# Side-chain replacements in a minibinder against a CARD domain-containing protein

The binder covers a surface of a CARD domain-containing protein from Percomorphaceae that comprises an N-terminal stretch with exposed hydrophobic residues, an adjoining loop and an acidic helix. All structures and binding outcomes described here are computed, not measured.

Target sequence: PSGLGFTSCSNPDFSSLPADEHFVDKYQIELINRVSNVDEILDELLQKKVIIRQKYAFIRSQKTSYDKMRELFPCLEAGEDCKDIFYEILTRLEKYLISDLQKKK

Starting binder, 92 residues: MRRLVRALFRFMRRFRRENPGEASQEYRELVREVRYLRRIINQGMSDYVIRRALKKIARILMAIYRKVRSKRTKRRLVRIMRRVMRAIRALD

The two are predicted to dock like this:
């Protein structure tokens, strides 16, 4: 009985489940440089409570999309669910950019 | 996918009943992540996001597997983990 249980227990590919890098982390530099709809993205992040109003106001006040994006990324370090929400917003508001990045090897 | 979520909740209730006090931290993480999975499915989030949540659930189940003593519970863990892995592959 222990042999059968051992064989069954050792069979799944669980040892090959690496914690892969989140899409938004993997492509952080490209997103900072190429995202243009930052204000709309910030509006949705505020509504979904990913960022608090104080952070939203600070980021919104930056002069360029580049600077806004640079200030946004530290706010996403709160967790994977924040990054998931950001990813979903990007797929709608930056769909061509996201599609392009998903084709990269 | 909704059937897998129901199976995960059924597993969690049985696990708590049959293995009180075992892998308590990992069990709490599992509950949180399965609730999150249900939420993102209900919200219609992308296959990418759902697949990531399933991978995390699989890793938590493995951590529980390493700590649980009951061979019966280990077998149940293997069965539910296989269902999770099938779902991950289906979303690839």
């Amino acid at each position: 009985p222990s042999g059968l249980g051992f064989t069954s227990c050792s069979n799944p590919d669980f040892s090959s489940l690496p914690a892969d890098e989140h899409f938004v982390d993997k492509y952080q530099i490209e997103l900072i440089n190429r995202v243009s709809n930052v204000d709309e993205i910030l509006d949705e992040l505020l509504q979904k409570k990913v960022i608090i109003r104080q952070k939203y106001a600070f980021i919104r006040s930056q002069k360029t999309s580049y600077d806004k994006m640079r200030e946004l990324f530290p706010c996403l370090e709160a967790g994977e669910d924040c990054k998931d929400i950001f990813y979903e917003i990007l797929t709608r508001l930056e769909k061509y950019l996201i599609s392009d990045l998903q084709k990269k090897k | 996918m909704r059937r897998l979520v129901r199976a995960l909740f059924r597993f969690m209730r049985r696990f708590r009943r049959e293995n009180p006090g075992e892998a308590s931290q990992e069990y709490r993480e599992l509950v949180r992540e399965v609730r999150y999975l249900r939420r993102i499915i209900n919200q219609g989030m992308s296959d990418y996001v759902i697949r990531r949540a399933l991978k995390k659930i699989a890793r938590i189940l493995m951590a529980i597997y390493r700590k649980v003593r009951s061979k019966r519970t280990k077998r149940r863990l293997v069965r539910i983990m296989r269902r999770v892995m099938r779902a991950i592959r289906a979303l690839d």

Each mutant is compared with the reference, the best design up to that point. Replacements always refer to the binder.

## 1. Mutant M45I/R52E/Y65N

The predicted effect of M45I/R52E/Y65N on affinity is strongly detrimental. In the reference, M45 rests on target E88, Y65 on target C9, and R52 forms a salt bridge with target E80. The mutant cannot be placed confidently; charge repulsion at position 52 may contribute.

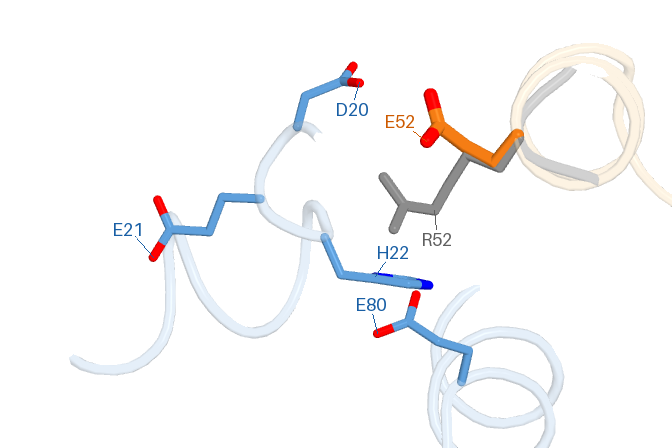
R52E, overlaid on the reference pose, near D20, H22 and E80 (old side chain gray, new orange, target blue). Throughout, dashed lines are the polar contacts of just the one model drawn; the discussion ignores those that don't recur across predictions.

## 2. Mutant R52H/M62V

R52H/M62V falls far below the reference in predicted binding, with no reliable pose. R52 also hydrogen-bonds to the target's D20 backbone and lies against H22, while M62 covers target F14. Both new side chains are shorter and may not reach these partners.

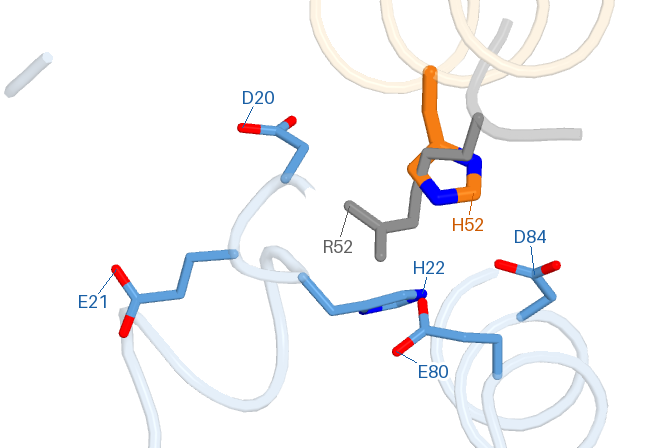
R52H beside target D20, H22 and E80.

## 3. Mutant S46N/Y48N/M62V

According to the structural model, S46N/Y48N/M62V greatly decreases binding and leaves the pose uncertain. S46 normally hydrogen-bonds to target E88, and Y48 lies against target F23 and Y87, bonding to the F23 backbone. Asparagine cannot reproduce that aromatic packing, although all three replacements could matter.

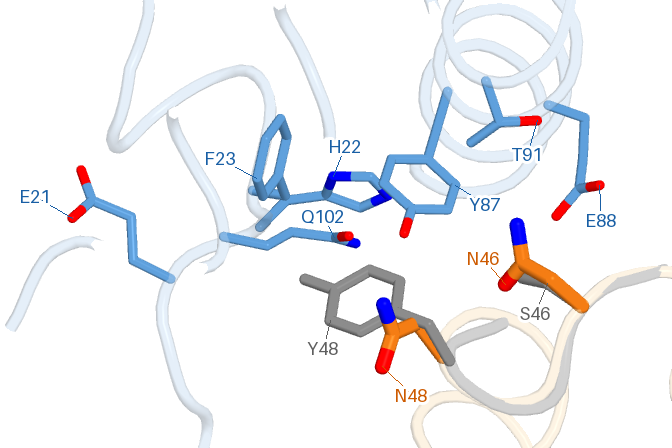
Y48N and S46N, overlaid on the reference pose, near target F23, Y87 and E88.

## 4. Mutant M45R/M62W

M45R/M62W is expected to impair binding severely. Arginine might seem suited to target E88, and tryptophan to target F14, yet no dependable complex emerges. Either could fit poorly where a flexible, uncharged methionine sat.

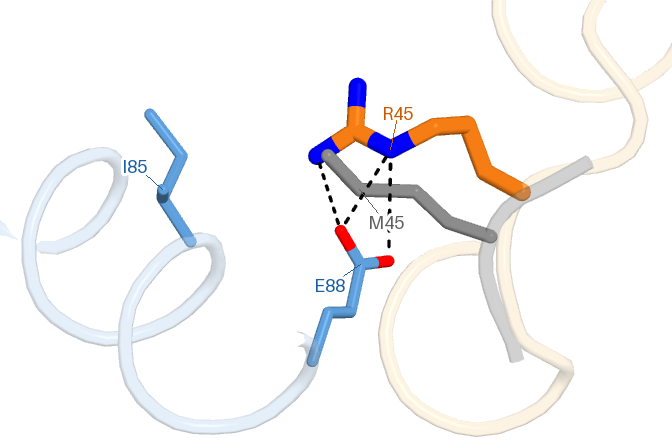
M45R beside target I85 and E88.

## 5. Mutant V49E/M62Q

The V49E/M62Q form is predicted to grip the target far less tightly, and its placement is unresolved. V49 sits against target D84, Y87 and E88, so glutamate would bring a negative charge between two acids. Glutamine also makes the partner of target F14 polar.

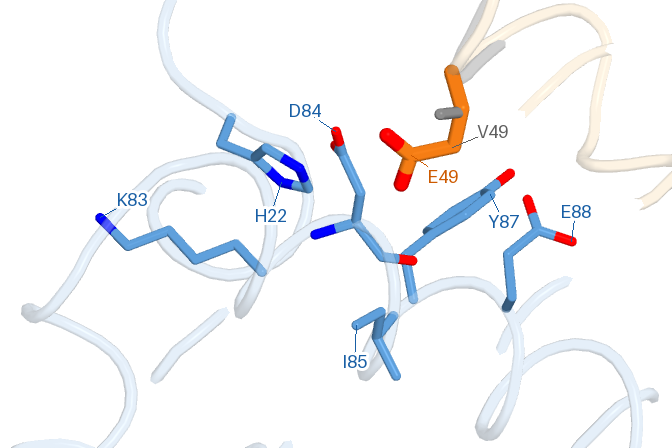
V49E, overlaid on the reference pose, near target D84, Y87 and E88.

## 6. Mutant Y36F/S46T

For Y36F/S46T, the computed effect on affinity is very unfavorable, with no trustworthy pose. Y36, in helix 2, leans on target D81 and hydrogen-bonds to D84. Phenylalanine lacks the hydroxyl for that bond, whereas threonine retains one at position 46, making Y36F the likelier cause.

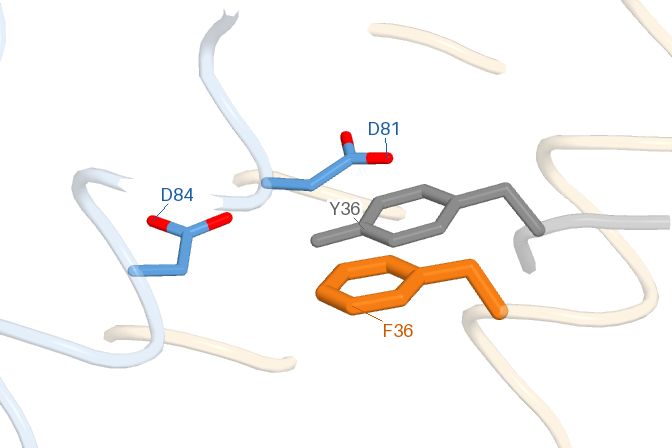
Y36F beside target D81 and D84.

## 7. Mutant R52I/M62Q/K74R

R52I/M62Q/K74R substantially underperforms the reference in the prediction and adopts no clear pose. K74 has no lasting target contact, so suspicion falls on losing the charge facing target E80 or the methionine covering target F14.

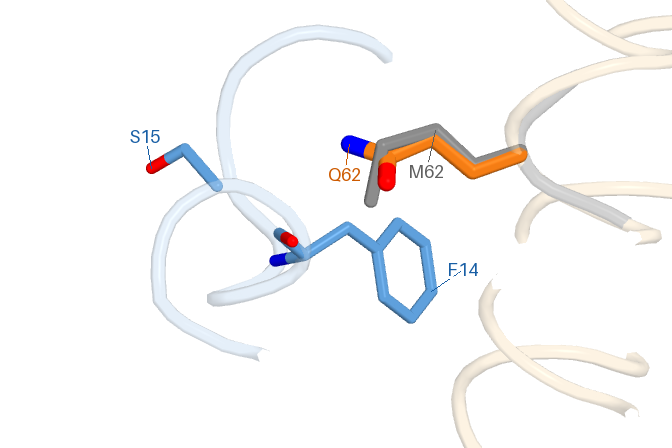
M62Q, overlaid on the reference pose, near target F14 and S15.

## 8. Mutant V78Y/R82Y

The model indicates that V78Y/R82Y increases binding. Both positions lie in helix 4. V78 only grazes target P12, and Y78 grazes both P12 and F14. R82 has no consistent partner, whereas Y82 rests against target F6. Added aromatic contact plausibly explains the gain, and this mutant becomes the reference.

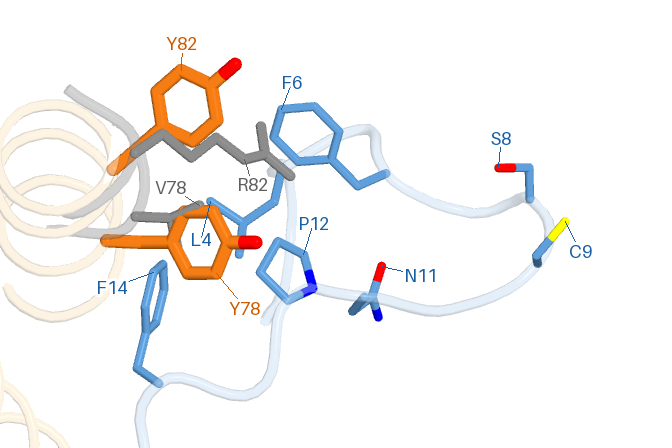
V78Y and R82Y beside target F6, P12 and F14.

## 9. Mutant M45I/S46N/Y48M

M45I/S46N/Y48M is expected to weaken binding greatly, and the complex is poorly defined. It alters both loop residues at target E88 and removes the ring lying against target F23 and Y87. Methionine is hydrophobic but cannot supply tyrosine's side-chain hydrogen bond.

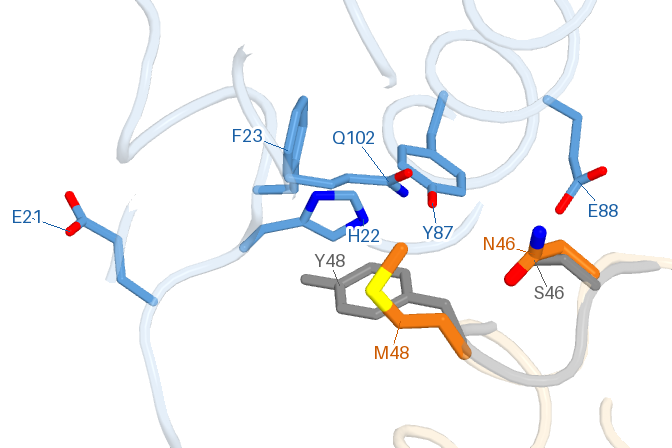
Y48M and S46N, overlaid on the reference pose, near target F23, Y87 and E88.

## 10. Mutant K55Y/R66P

The K55Y/R66P form holds the target much less tightly in the prediction. Position 55 trades a salt bridge with target D20 for packing against L17 and P18. The pose shifts, and binder R59 loses its contact with target A19. Position 66 has no steady partner before or after, but proline may distort helix 3.

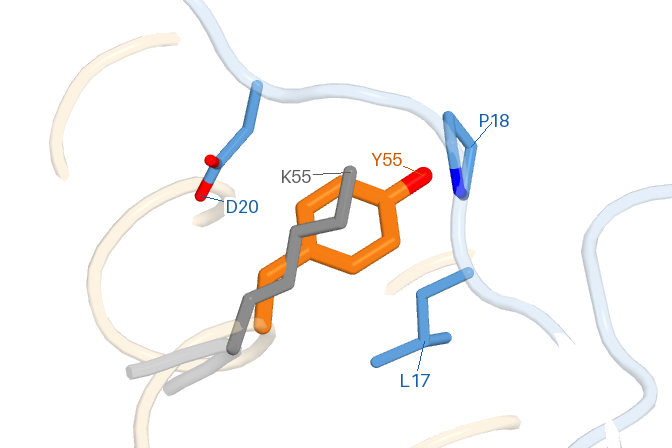
K55Y beside target L17, P18 and D20.

## 11. Mutant R52K/Y78F/I88E

The expected effect of R52K/Y78F/I88E on affinity is severely detrimental, with no credible pose. R52 here bridges both D20 and E80 of the target; lysine keeps the charge but not the branched hydrogen-bonding group. Y78F alters only light contacts, while I88E puts a charge near hydrophobic target L17.

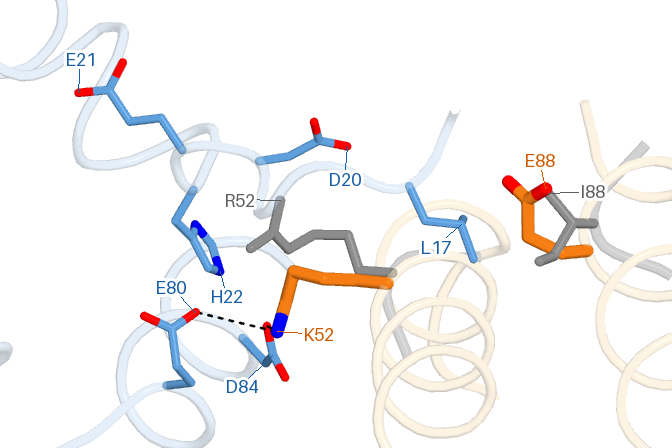
R52K and I88E beside target L17, D20 and E80.

## 12. Mutant M45F/V49I

M45F/V49I outperforms the reference in predicted binding and replaces it. Where M45 meets only target E88, F45 spreads across D84, I85 and E88. I49 adds target Y87 to the D84 and E88 contacts that valine has in the outgoing reference. Larger nonpolar side chains appear to cover this helix more fully.

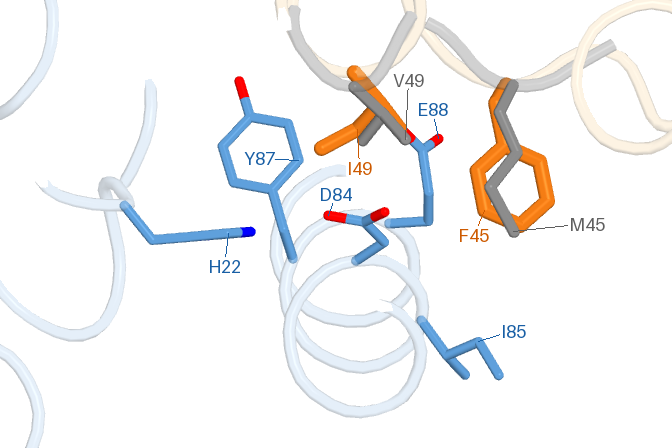
V49I and M45F beside target D84, I85, Y87 and E88.

## 13. Mutant Q43A/S46T/A53H

In the structural model, Q43A/S46T/A53H strengthens binding, and all three replacements are carried forward. T46 preserves serine's hydrogen bonds to target E88 and adds packing against Y87 and E88, although binder I49 loses its E88 contact. H53 bonds to target D84, where alanine had no regular partner. Position 43 remains without a stable contact. Threonine is thus acceptable here, which again casts suspicion on Y36F in mutant 6.

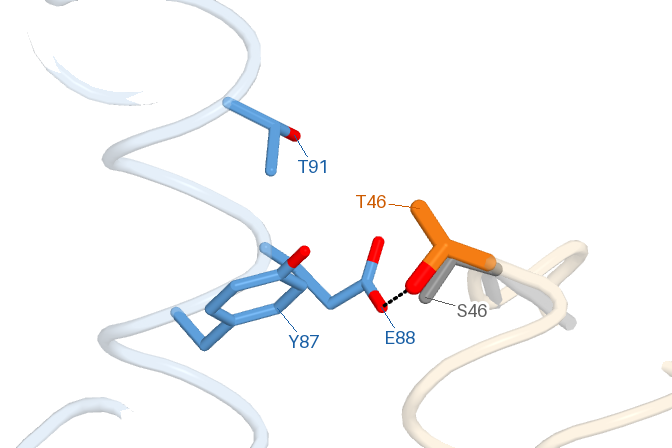
S46T beside target Y87, E88 and T91.

## 14. Mutant F45L/T46N

F45L/T46N is predicted to impair binding sharply, leaving no convincing pose. Leucine removes the ring over target D84 and E88, and asparagine displaces the threonine fitted against Y87 and E88. Every mutant containing N46 has fared badly, though none tests it alone.

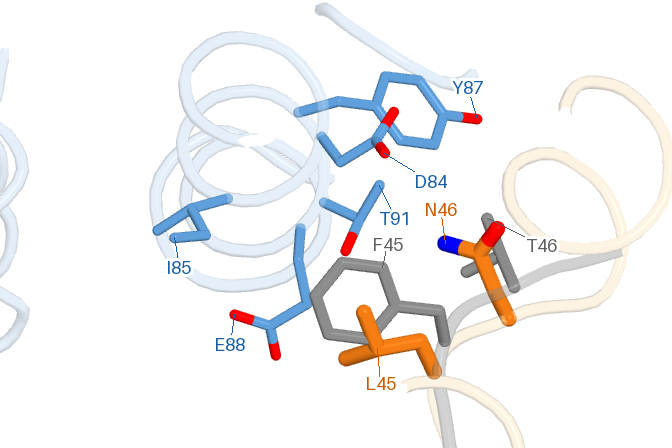
T46N and F45L beside target D84, Y87 and E88.

## 15. Mutant Y78L/M85L

The Y78L/M85L form is expected to grip the target about as tightly as the reference, which is retained. Y78, now resting on target C9 and S10, gives way to a leucine against P12. L85 keeps methionine's contacts with target F14 and L17. This region seems to tolerate different hydrophobic shapes.

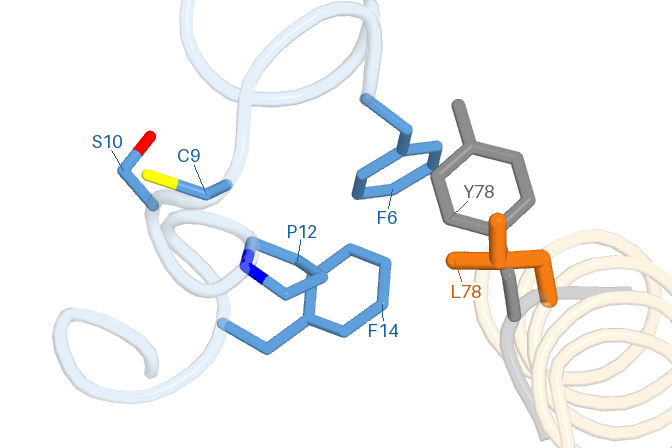
Y78L beside target C9, S10 and P12.

## 16. Mutant Y36N/A58I/I88L

The modelled effect of Y36N/A58I/I88L on affinity is detrimental. N36 only brushes target D81 and loses the hydrogen bond to D84. Positions 58 and 88, previously grazing target L17, now pack against it, with I58 also reaching F14. Binder I49 regains target E88, while T46 loses Y87. The added packing apparently fails to offset the missing tyrosine.

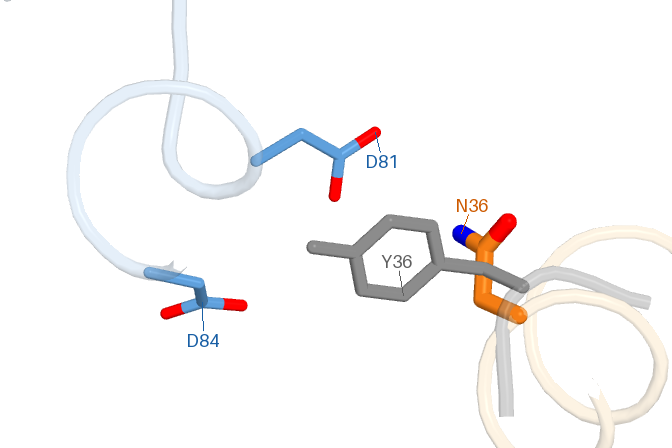
Y36N beside target D81 and D84.

## 17. Mutant I49N/R52Y

I49N/R52Y ranks far behind the reference in predicted binding and cannot be positioned reliably. Asparagine offers less nonpolar surface to target D84 and Y87, and tyrosine cannot form arginine's salt bridges with target D20 and E80.

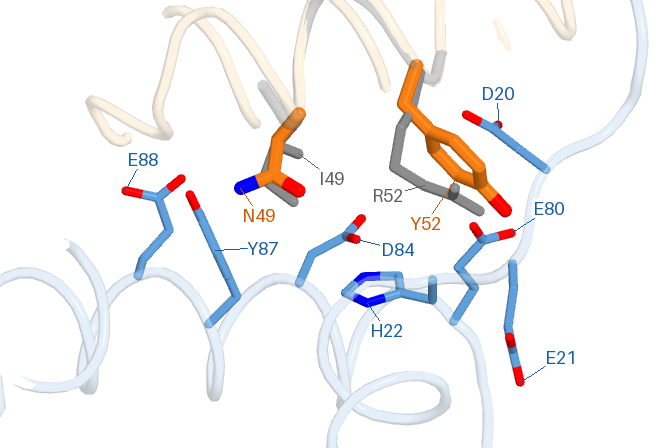
R52Y and I49N, overlaid on the reference pose, near target D20, E80, D84 and Y87.

## What the predictions favor

The best design is mutant 13, which carries Q43A/M45F/S46T/V49I/A53H/V78Y/R82Y. Its interface is modelled confidently, and its predicted binding is far better than that of the starting binder.

Final sequence: MRRLVRALFRFMRRFRRENPGEASQEYRELVREVRYLRRIINAGFTDYIIRRHLKKIARILMAIYRKVRSKRTKRRLYRIMYRVMRAIRALD

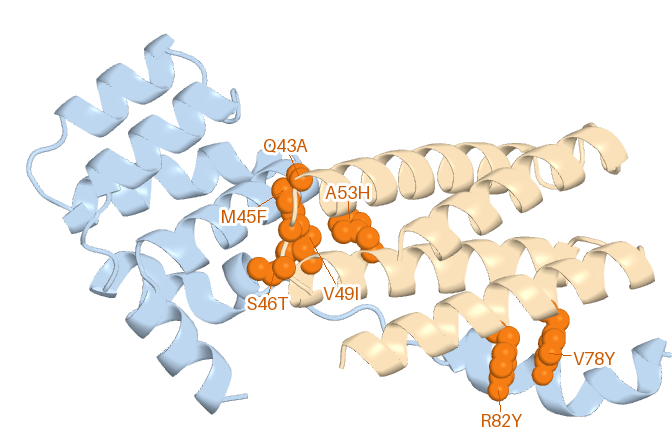
The final complex, with the target pale blue, the binder pale orange and side chains that differ from the start as orange spheres.

Along the target's acidic helix, the predictions favor close packing combined with hydrogen bonds. Binder F45 and I49 provide nonpolar bulk, T46 bonds to target E88, and Y36 and H53 bond to target D84. Binder Y48 supplies a ring against target F23 and Y87 and a bond to the F23 backbone.

At the target loop, they favor arginines: R52 bridges target D20 and E80, and R59 lies along L17 and A19 while bonding to the P18 backbone. Target F14 and L17 call for hydrophobic cover, supplied by binder M62, M81 and M85, with leucine apparently acceptable at 85 and at nearby 78. Binder Y82 is retained, although its contact with target F6 is not evident in the final model.

The predictions argue against replacing Y36, Y48, R52 or M62, and against asparagine at 46, polar residues at 49 and proline within helix 3. Because every mutant combines replacements, these preferences for individual positions remain inferences.